Mutating a minibinder against a DUF3768 protein

The target is a DUF3768 domain-containing protein from Alphaproteobacteria. Its binding site spans several β-strands, with adjoining loops and helices.

The target sequence: MPKAPKGSKQESCAKTPEEQTLIRIRTLNDHLRQSGQGGRIVITHGVSALGRGAFFQIRYAIAQHTRFTNDNDPHGAHDFGTLAYQNLQILWKIDYYDLEMEYHSIDPANSDITIRVLTIMLASEY

The starting binder, 63 residues long: MSRREYAPIPFQDRDDGRIRYVLAYREVDDPDGDTWRLITDPSEYADRPDILALVARAVELSR

Computed backbone of the complex, before any changes:
Amino acid sequence: MPKAPKGSKQESCAKTPEEQTLIRIRTLNDHLRQSGQGGRIVITHGVSALGRGAFFQIRYAIAQHTRFTNDNDPHGAHDFGTLAYQNLQILWKIDYYDLEMEYHSIDPANSDITIRVLTIMLASEY
Amino acid sequence: MSRREYAPIPFQDRDDGRIRYVLAYREVDDPDGDTWRLITDPSEYADRPDILALVARAVELSR
């Protein structure tokens, strides 16, 4: 029997349900990170104390962040990162809660039942 | 003249996954809108028993 033809039925045309869930989570996280929409943004005292101009520069840098690696984003959700601002290390993360903000969300891919919280802090405060 | 809204805000510990709560506020009339800021020191609110009650609520929720 000859070899199977190349390109037929490649798995690249379909994602597993787990991959589809991760892509949805990542998409929602990127939207909040980039646009400030779809969640709540919280800043610590250390970030707030830097002043409004510094905060906008930090928010811009977070929105433009594209360097996600296995070391800094091992699950691929784009829900954590760090950046340098002047001589400070800034840390940001996204957490997922149920609508009452009492427990973790049971399905972070479902924005109808999830509240996203983006927290921005100095690394020294974490 | 800004008004502040105060509420407990959850934080998830990255290492152990526990949820704790810290009191935060936002400036209601700020055109930057929905950014919440953590309070730094409850003693700054000694003349605000309504805010201190929310601090106590955040501690209670964290238990």

The binder's first strand lies against target Y97 and T119, its second reaches target residues M101 to H104, and its third pairs with the backbone of target I41 and I43. Every structure and verdict here reflects how a prediction model sees the interface, and none comes from an experiment. Each round mutates the parent sequence, meaning the best binder so far, and is judged against it.

Round 1 tries P10I+W36R, and the modelled interface deteriorates sharply. In the parent, P10 on the first strand rests against target Y97 and M101, while W36 on the third covers target R40 and V42. The mutant cannot be placed reliably. An arginine beside target R40 might be repelled, but either mutation could be responsible.

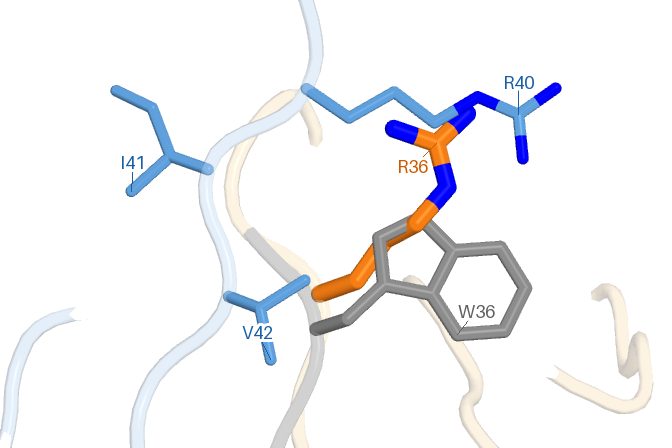
W36R beside target R40, I41 and V42, with the old side chain in gray, the new one in orange and target residues in blue. The close-ups each come from a single predicted structure, whose polar contacts are dashed; only those that persist from model to model count as bonds in the text.

In round 2, W36M makes the binder less likely to bind, by the model. Again the pose is uncertain. Flexible methionine is probably a poor substitute for a broad, rigid ring lying over target V42, just where the strands pair.

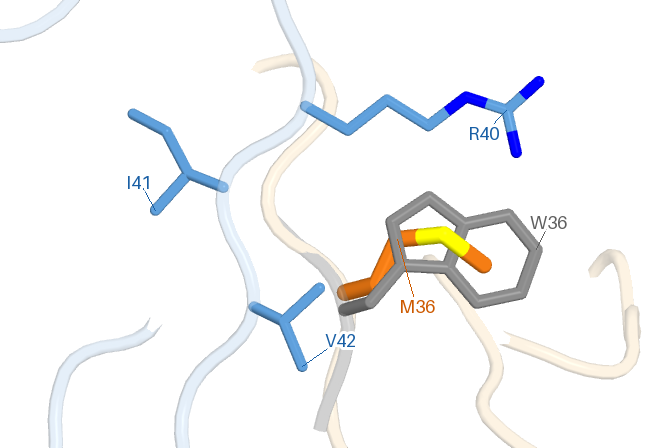
W36M with target R40, I41 and V42.

F11I, in round 3, is computed to be unfavorable. Binder F11 contacts target T119 from the first strand, and with isoleucine no dependable pose emerges. Greasiness alone seems insufficient, and the ring's reach or flatness may matter.

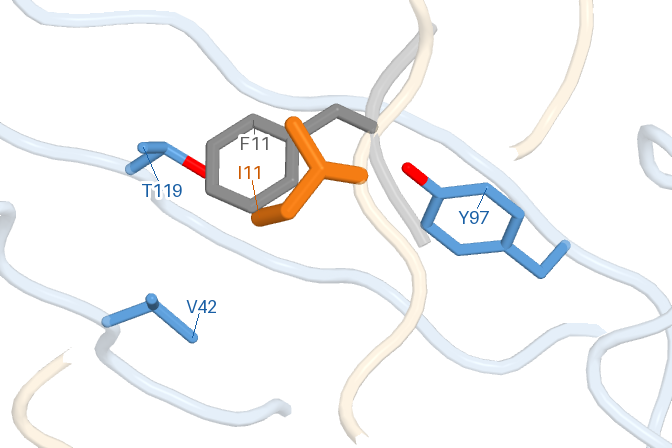
F11I with target V42, Y97 and T119.

Round 4 combines P10F+W36M, and binding becomes much less likely in the model, which finds no convincing arrangement. The drop exceeds that of W36M alone, suggesting that a bulky ring in place of proline against target Y97 and M101 adds trouble of its own.

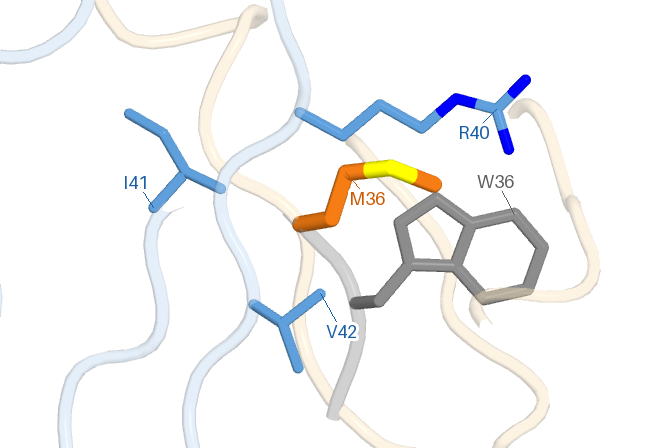
W36M, from the double mutant, near target R40, I41 and V42.

With Q12T in round 5, the modelled interface improves greatly. This first-strand position keeps its hydrogen bonds involving backbone to target K93 and Y97 and its contact with D95, while threonine adds side-chain hydrogen bonds to target Y97 and H104. Elsewhere, binder I9 and W36 leave target R40, and binder G17 releases H104. Short and β-branched, threonine plausibly steadies the strand while fitting closely against the target. Q12T enters the parent sequence.

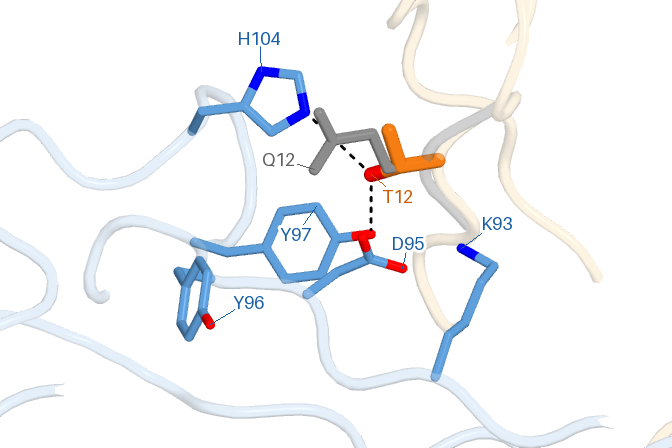
Q12T among target K93, D95, Y96, Y97 and H104.

Round 6 brings P8I+D30M, a pair computed to be favorable. Neither position had a consistent target contact. Now I8 on the first strand grazes target M101, and M30 in a loop lies along target R52, whose long aliphatic stem suits methionine. Binder E27 gains a salt bridge to R52 and binder R37 a hydrogen bond to target S48, though T12 loses target D95. The credit cannot be divided, and both mutations are carried forward.

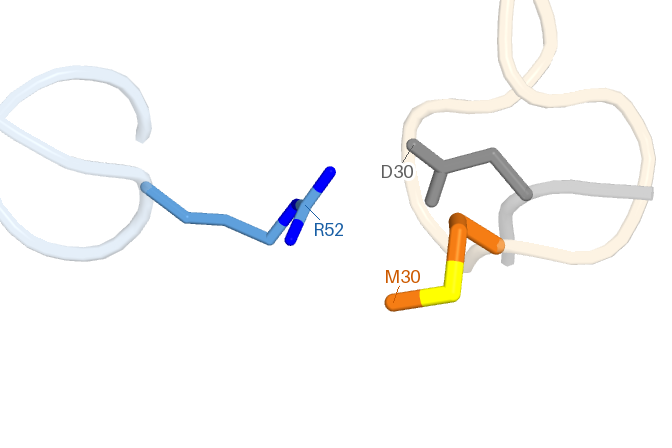
D30M beside target R52.

Round 7 tests E27Q, which leaves the modelled interface about as good as before. The salt bridge from the second strand to target R52 becomes a hydrogen bond, so the charge appears dispensable. The parent keeps E27.

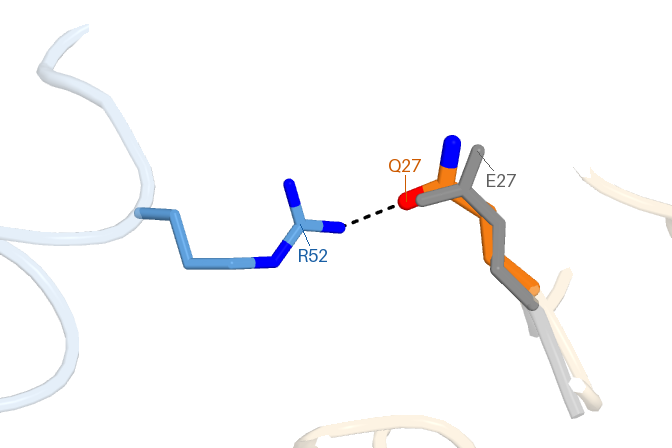
E27Q next to target R52.

P10N follows in round 8 and is computed to be strongly unfavorable. Asparagine still touches target Y97 and M101 and even hydrogen-bonds to the M101 backbone, while binder F11 loses target T119. The contacts hardly account for so large a drop. A bigger, polar side chain may sit badly in this nonpolar spot.

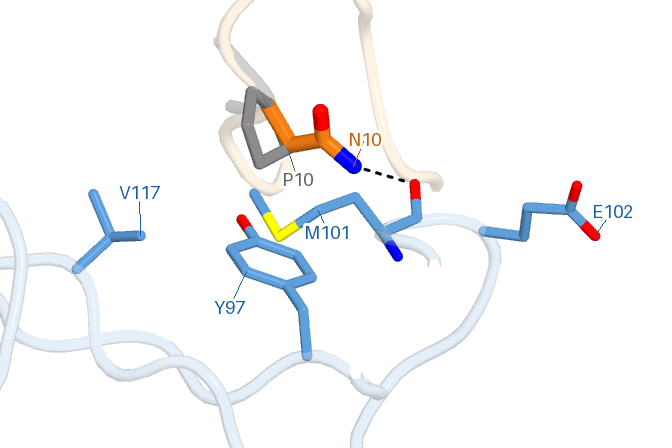
P10N with target Y97, M101, E102 and V117.

For T12I+L38Q in round 9, the predicted likelihood of binding holds steady. I12 trades threonine's hydrogen bonds for nonpolar contact with target D95, Y97 and H104. On the third strand, Q38 keeps leucine's contacts with target V42 and T44 and its backbone pairing with I43. Binder F11 again loses target T119, so that loss need not be costly. Unless the mutations offset each other, β-branching may matter more at position 12 than the hydroxyl does. Neither is kept.

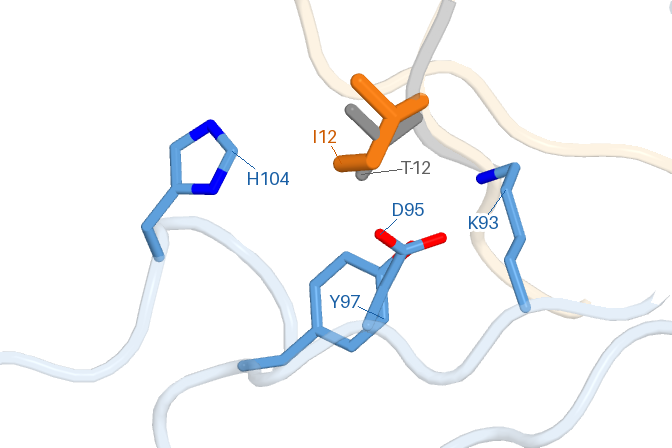
T12I with target K93, D95, Y97 and H104.

Round 10 takes P10I alone, and the binder is far less likely to bind, by the model. It adopts a different pose, with residue 10 leaving target Y97 and M101 to pair with the backbone of target I41 and touch I43. Isoleucine apparently does not fit the original site, which could by itself explain round 1.

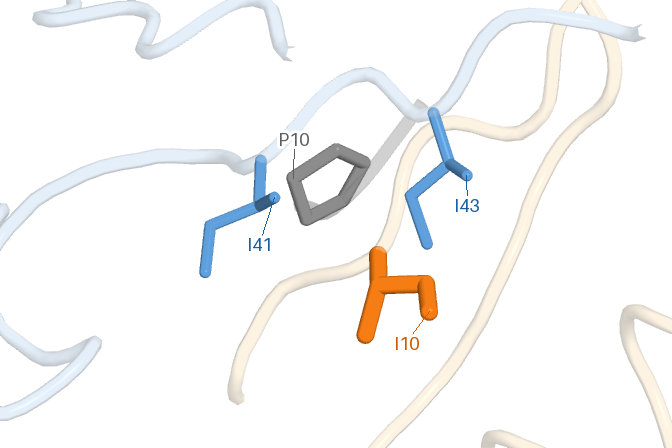
P10I near target I41 and I43, with the old binder laid onto the new pose.

E27A+R37H, in round 11, is computed to be roughly neutral. Alanine gives up the salt bridge to target R52. On the third strand, histidine preserves arginine's contact with target I43 and hydrogen bond to S48, without holding a full positive charge near R52. The lost attraction and relieved repulsion may cancel, or both may be minor. The parent stands.

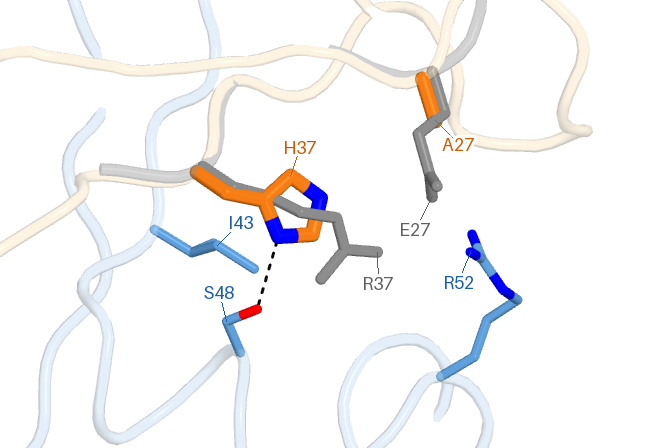
R37H and E27A with target I43, S48 and R52.

Round 12 introduces I19Y, and the modelled interface deteriorates badly. From the second strand, I19 nestles against target Y97, Y103 and H104. Tyrosine keeps these neighbors, reaches target E102 and hydrogen-bonds to the H104 backbone, but binder T12 loses its hydrogen bonds to Y97 and H104. The larger ring probably crowds the surface that the two binder residues share.

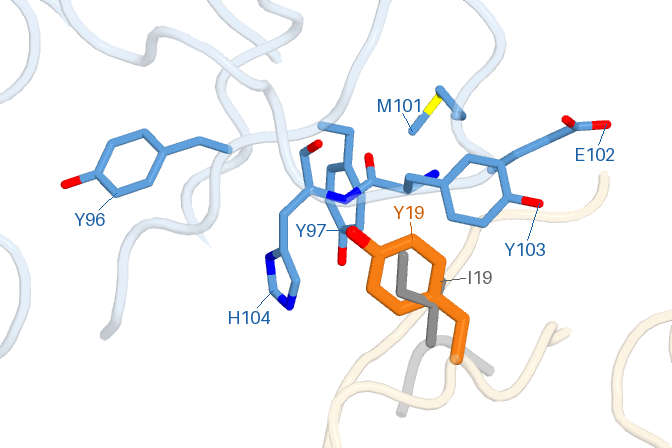
I19Y among target Y96, Y97, M101, E102, Y103 and H104.

P10A in round 13 makes binding neither more nor less likely, by the model. Alanine retains proline's contacts with target Y97 and M101, although binder I9, F11 and T12 each give up some contact. Set beside isoleucine, phenylalanine and asparagine, this suggests that position 10 needs a compact side chain more than the proline ring itself. P10 stays.

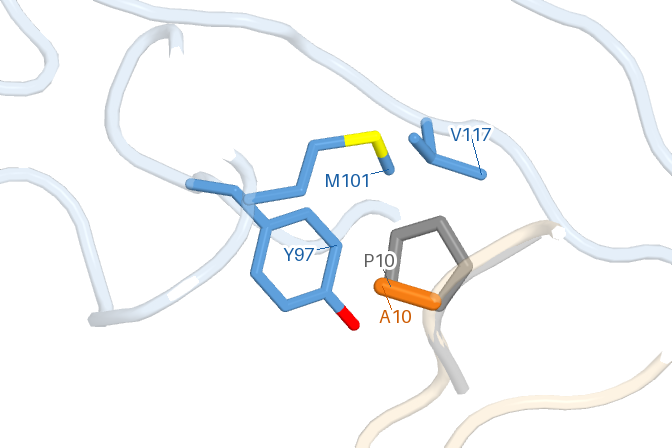
P10A with target Y97, M101 and V117.

In round 14, Y21R leaves the modelled interface essentially level and is not adopted. Y21, on the second strand, touches target M101 and hydrogen-bonds to its backbone. Arginine bonds to the backbone of both M101 and E102 and leans on E102, apparently an even exchange.

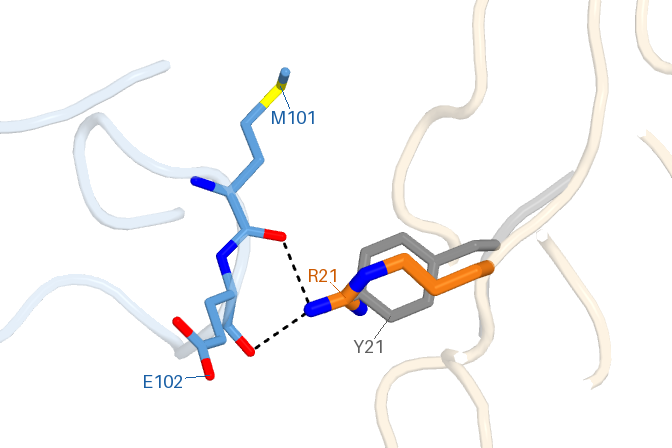
Y21R beside target M101 and E102.

Round 15 makes L38F, and the binder becomes more likely to bind, by the model. Phenylalanine has the same partners as leucine, target V42 and T44, and keeps the backbone pairing with I43, while neighboring binder R37 gains contact with target S48. Since glutamine was tolerated here in a double mutant, the gain may come from the ring covering more surface, rather than from hydrophobicity alone. L38F joins the parent sequence.

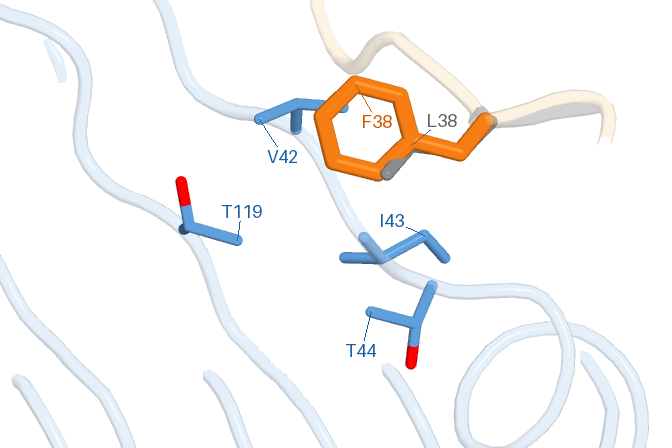
L38F with target V42, I43, T44 and T119.

With R37A in round 16, the modelled interface deteriorates. Alanine still touches target I43 and removes the like charge near R52, but cannot reach S48. Binder E27 and D32 also lose contacts with target R52. Histidine kept the S48 hydrogen bond and was tolerated, so reach and polarity seem more important here than charge.

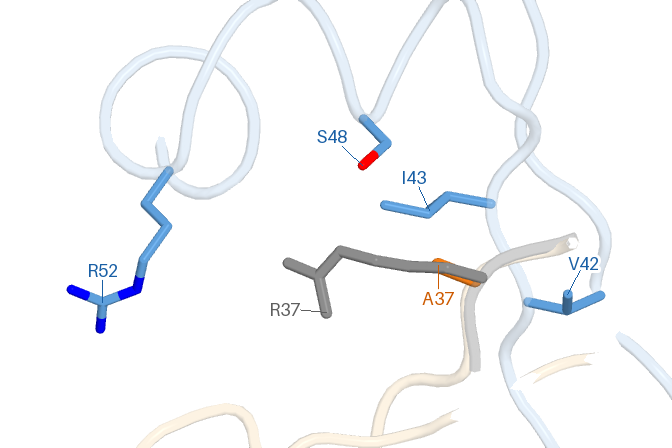
R37A with target V42, I43, S48 and R52.

Y21F, in round 17, is computed to make little difference and is set aside. Without its hydroxyl, the ring loses the hydrogen bond to target M101 and settles against E102, while the contacts of binder T12 and R14 rearrange. That bond looks optional.

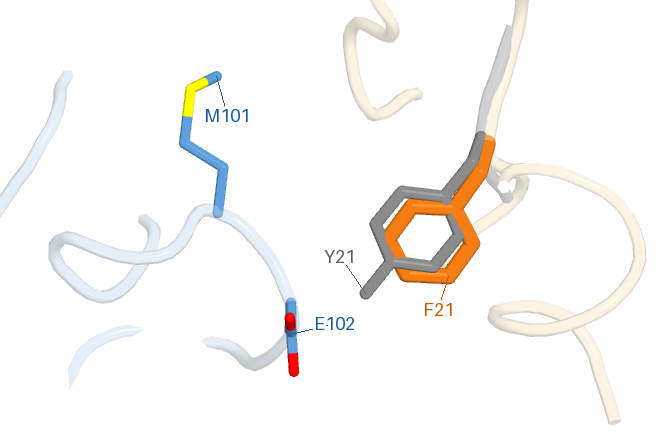
Y21F near target M101 and E102.

Round 18 tries S2I, and the predicted likelihood of binding is about unchanged. Neither side chain, in the binder's N-terminal loop, engages the target consistently. Binder R14 loses a hydrogen bond to the backbone of target Y126 at no evident cost, and the parent is retained.

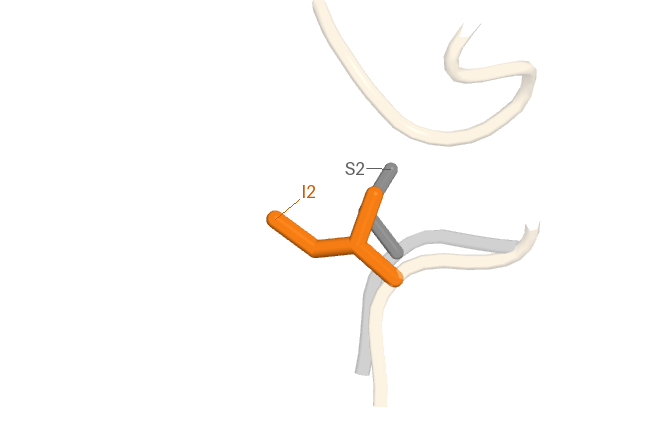
S2I, with no target residue close enough to be drawn.

The best design is the round 15 sequence, carrying P8I+Q12T+D30M+L38F. Its interface is confidently modelled, and it is predicted to be far more likely to bind than the starting binder.

Its sequence: MSRREYAIIPFTDRDDGRIRYVLAYREVDMPDGDTWRFITDPSEYADRPDILALVARAVELSR

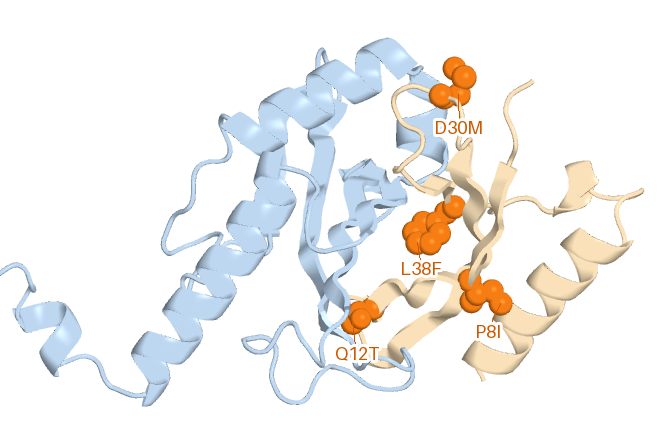
The whole final complex, with the target in pale blue, the binder in pale orange and side chains that differ from the start as orange spheres.

For this target, the predictions favor a binder strand paired with the backbone of I41 and I43, with aromatic side chains at binder positions 36 and 38 over target V42. Between them, position 37 does best with a polar side chain able to reach target S48. On the first strand, they favor proline or alanine at 10 against target Y97 and M101, phenylalanine at 11 against target T119, and a β-branched residue at 12, with threonine the best supported. Isoleucine at 19 suits target Y97, Y103 and H104. I8 and M30 help as a pair, while positions 2, 21 and 27 appear permissive.

The changes to avoid, by the model, are larger side chains at 10, tyrosine at 19, loss of the rings at 11 or 36, and trimming 37 to alanine. Around target Y97 especially, a new hydrogen bond does not appear to make up for a poor fit.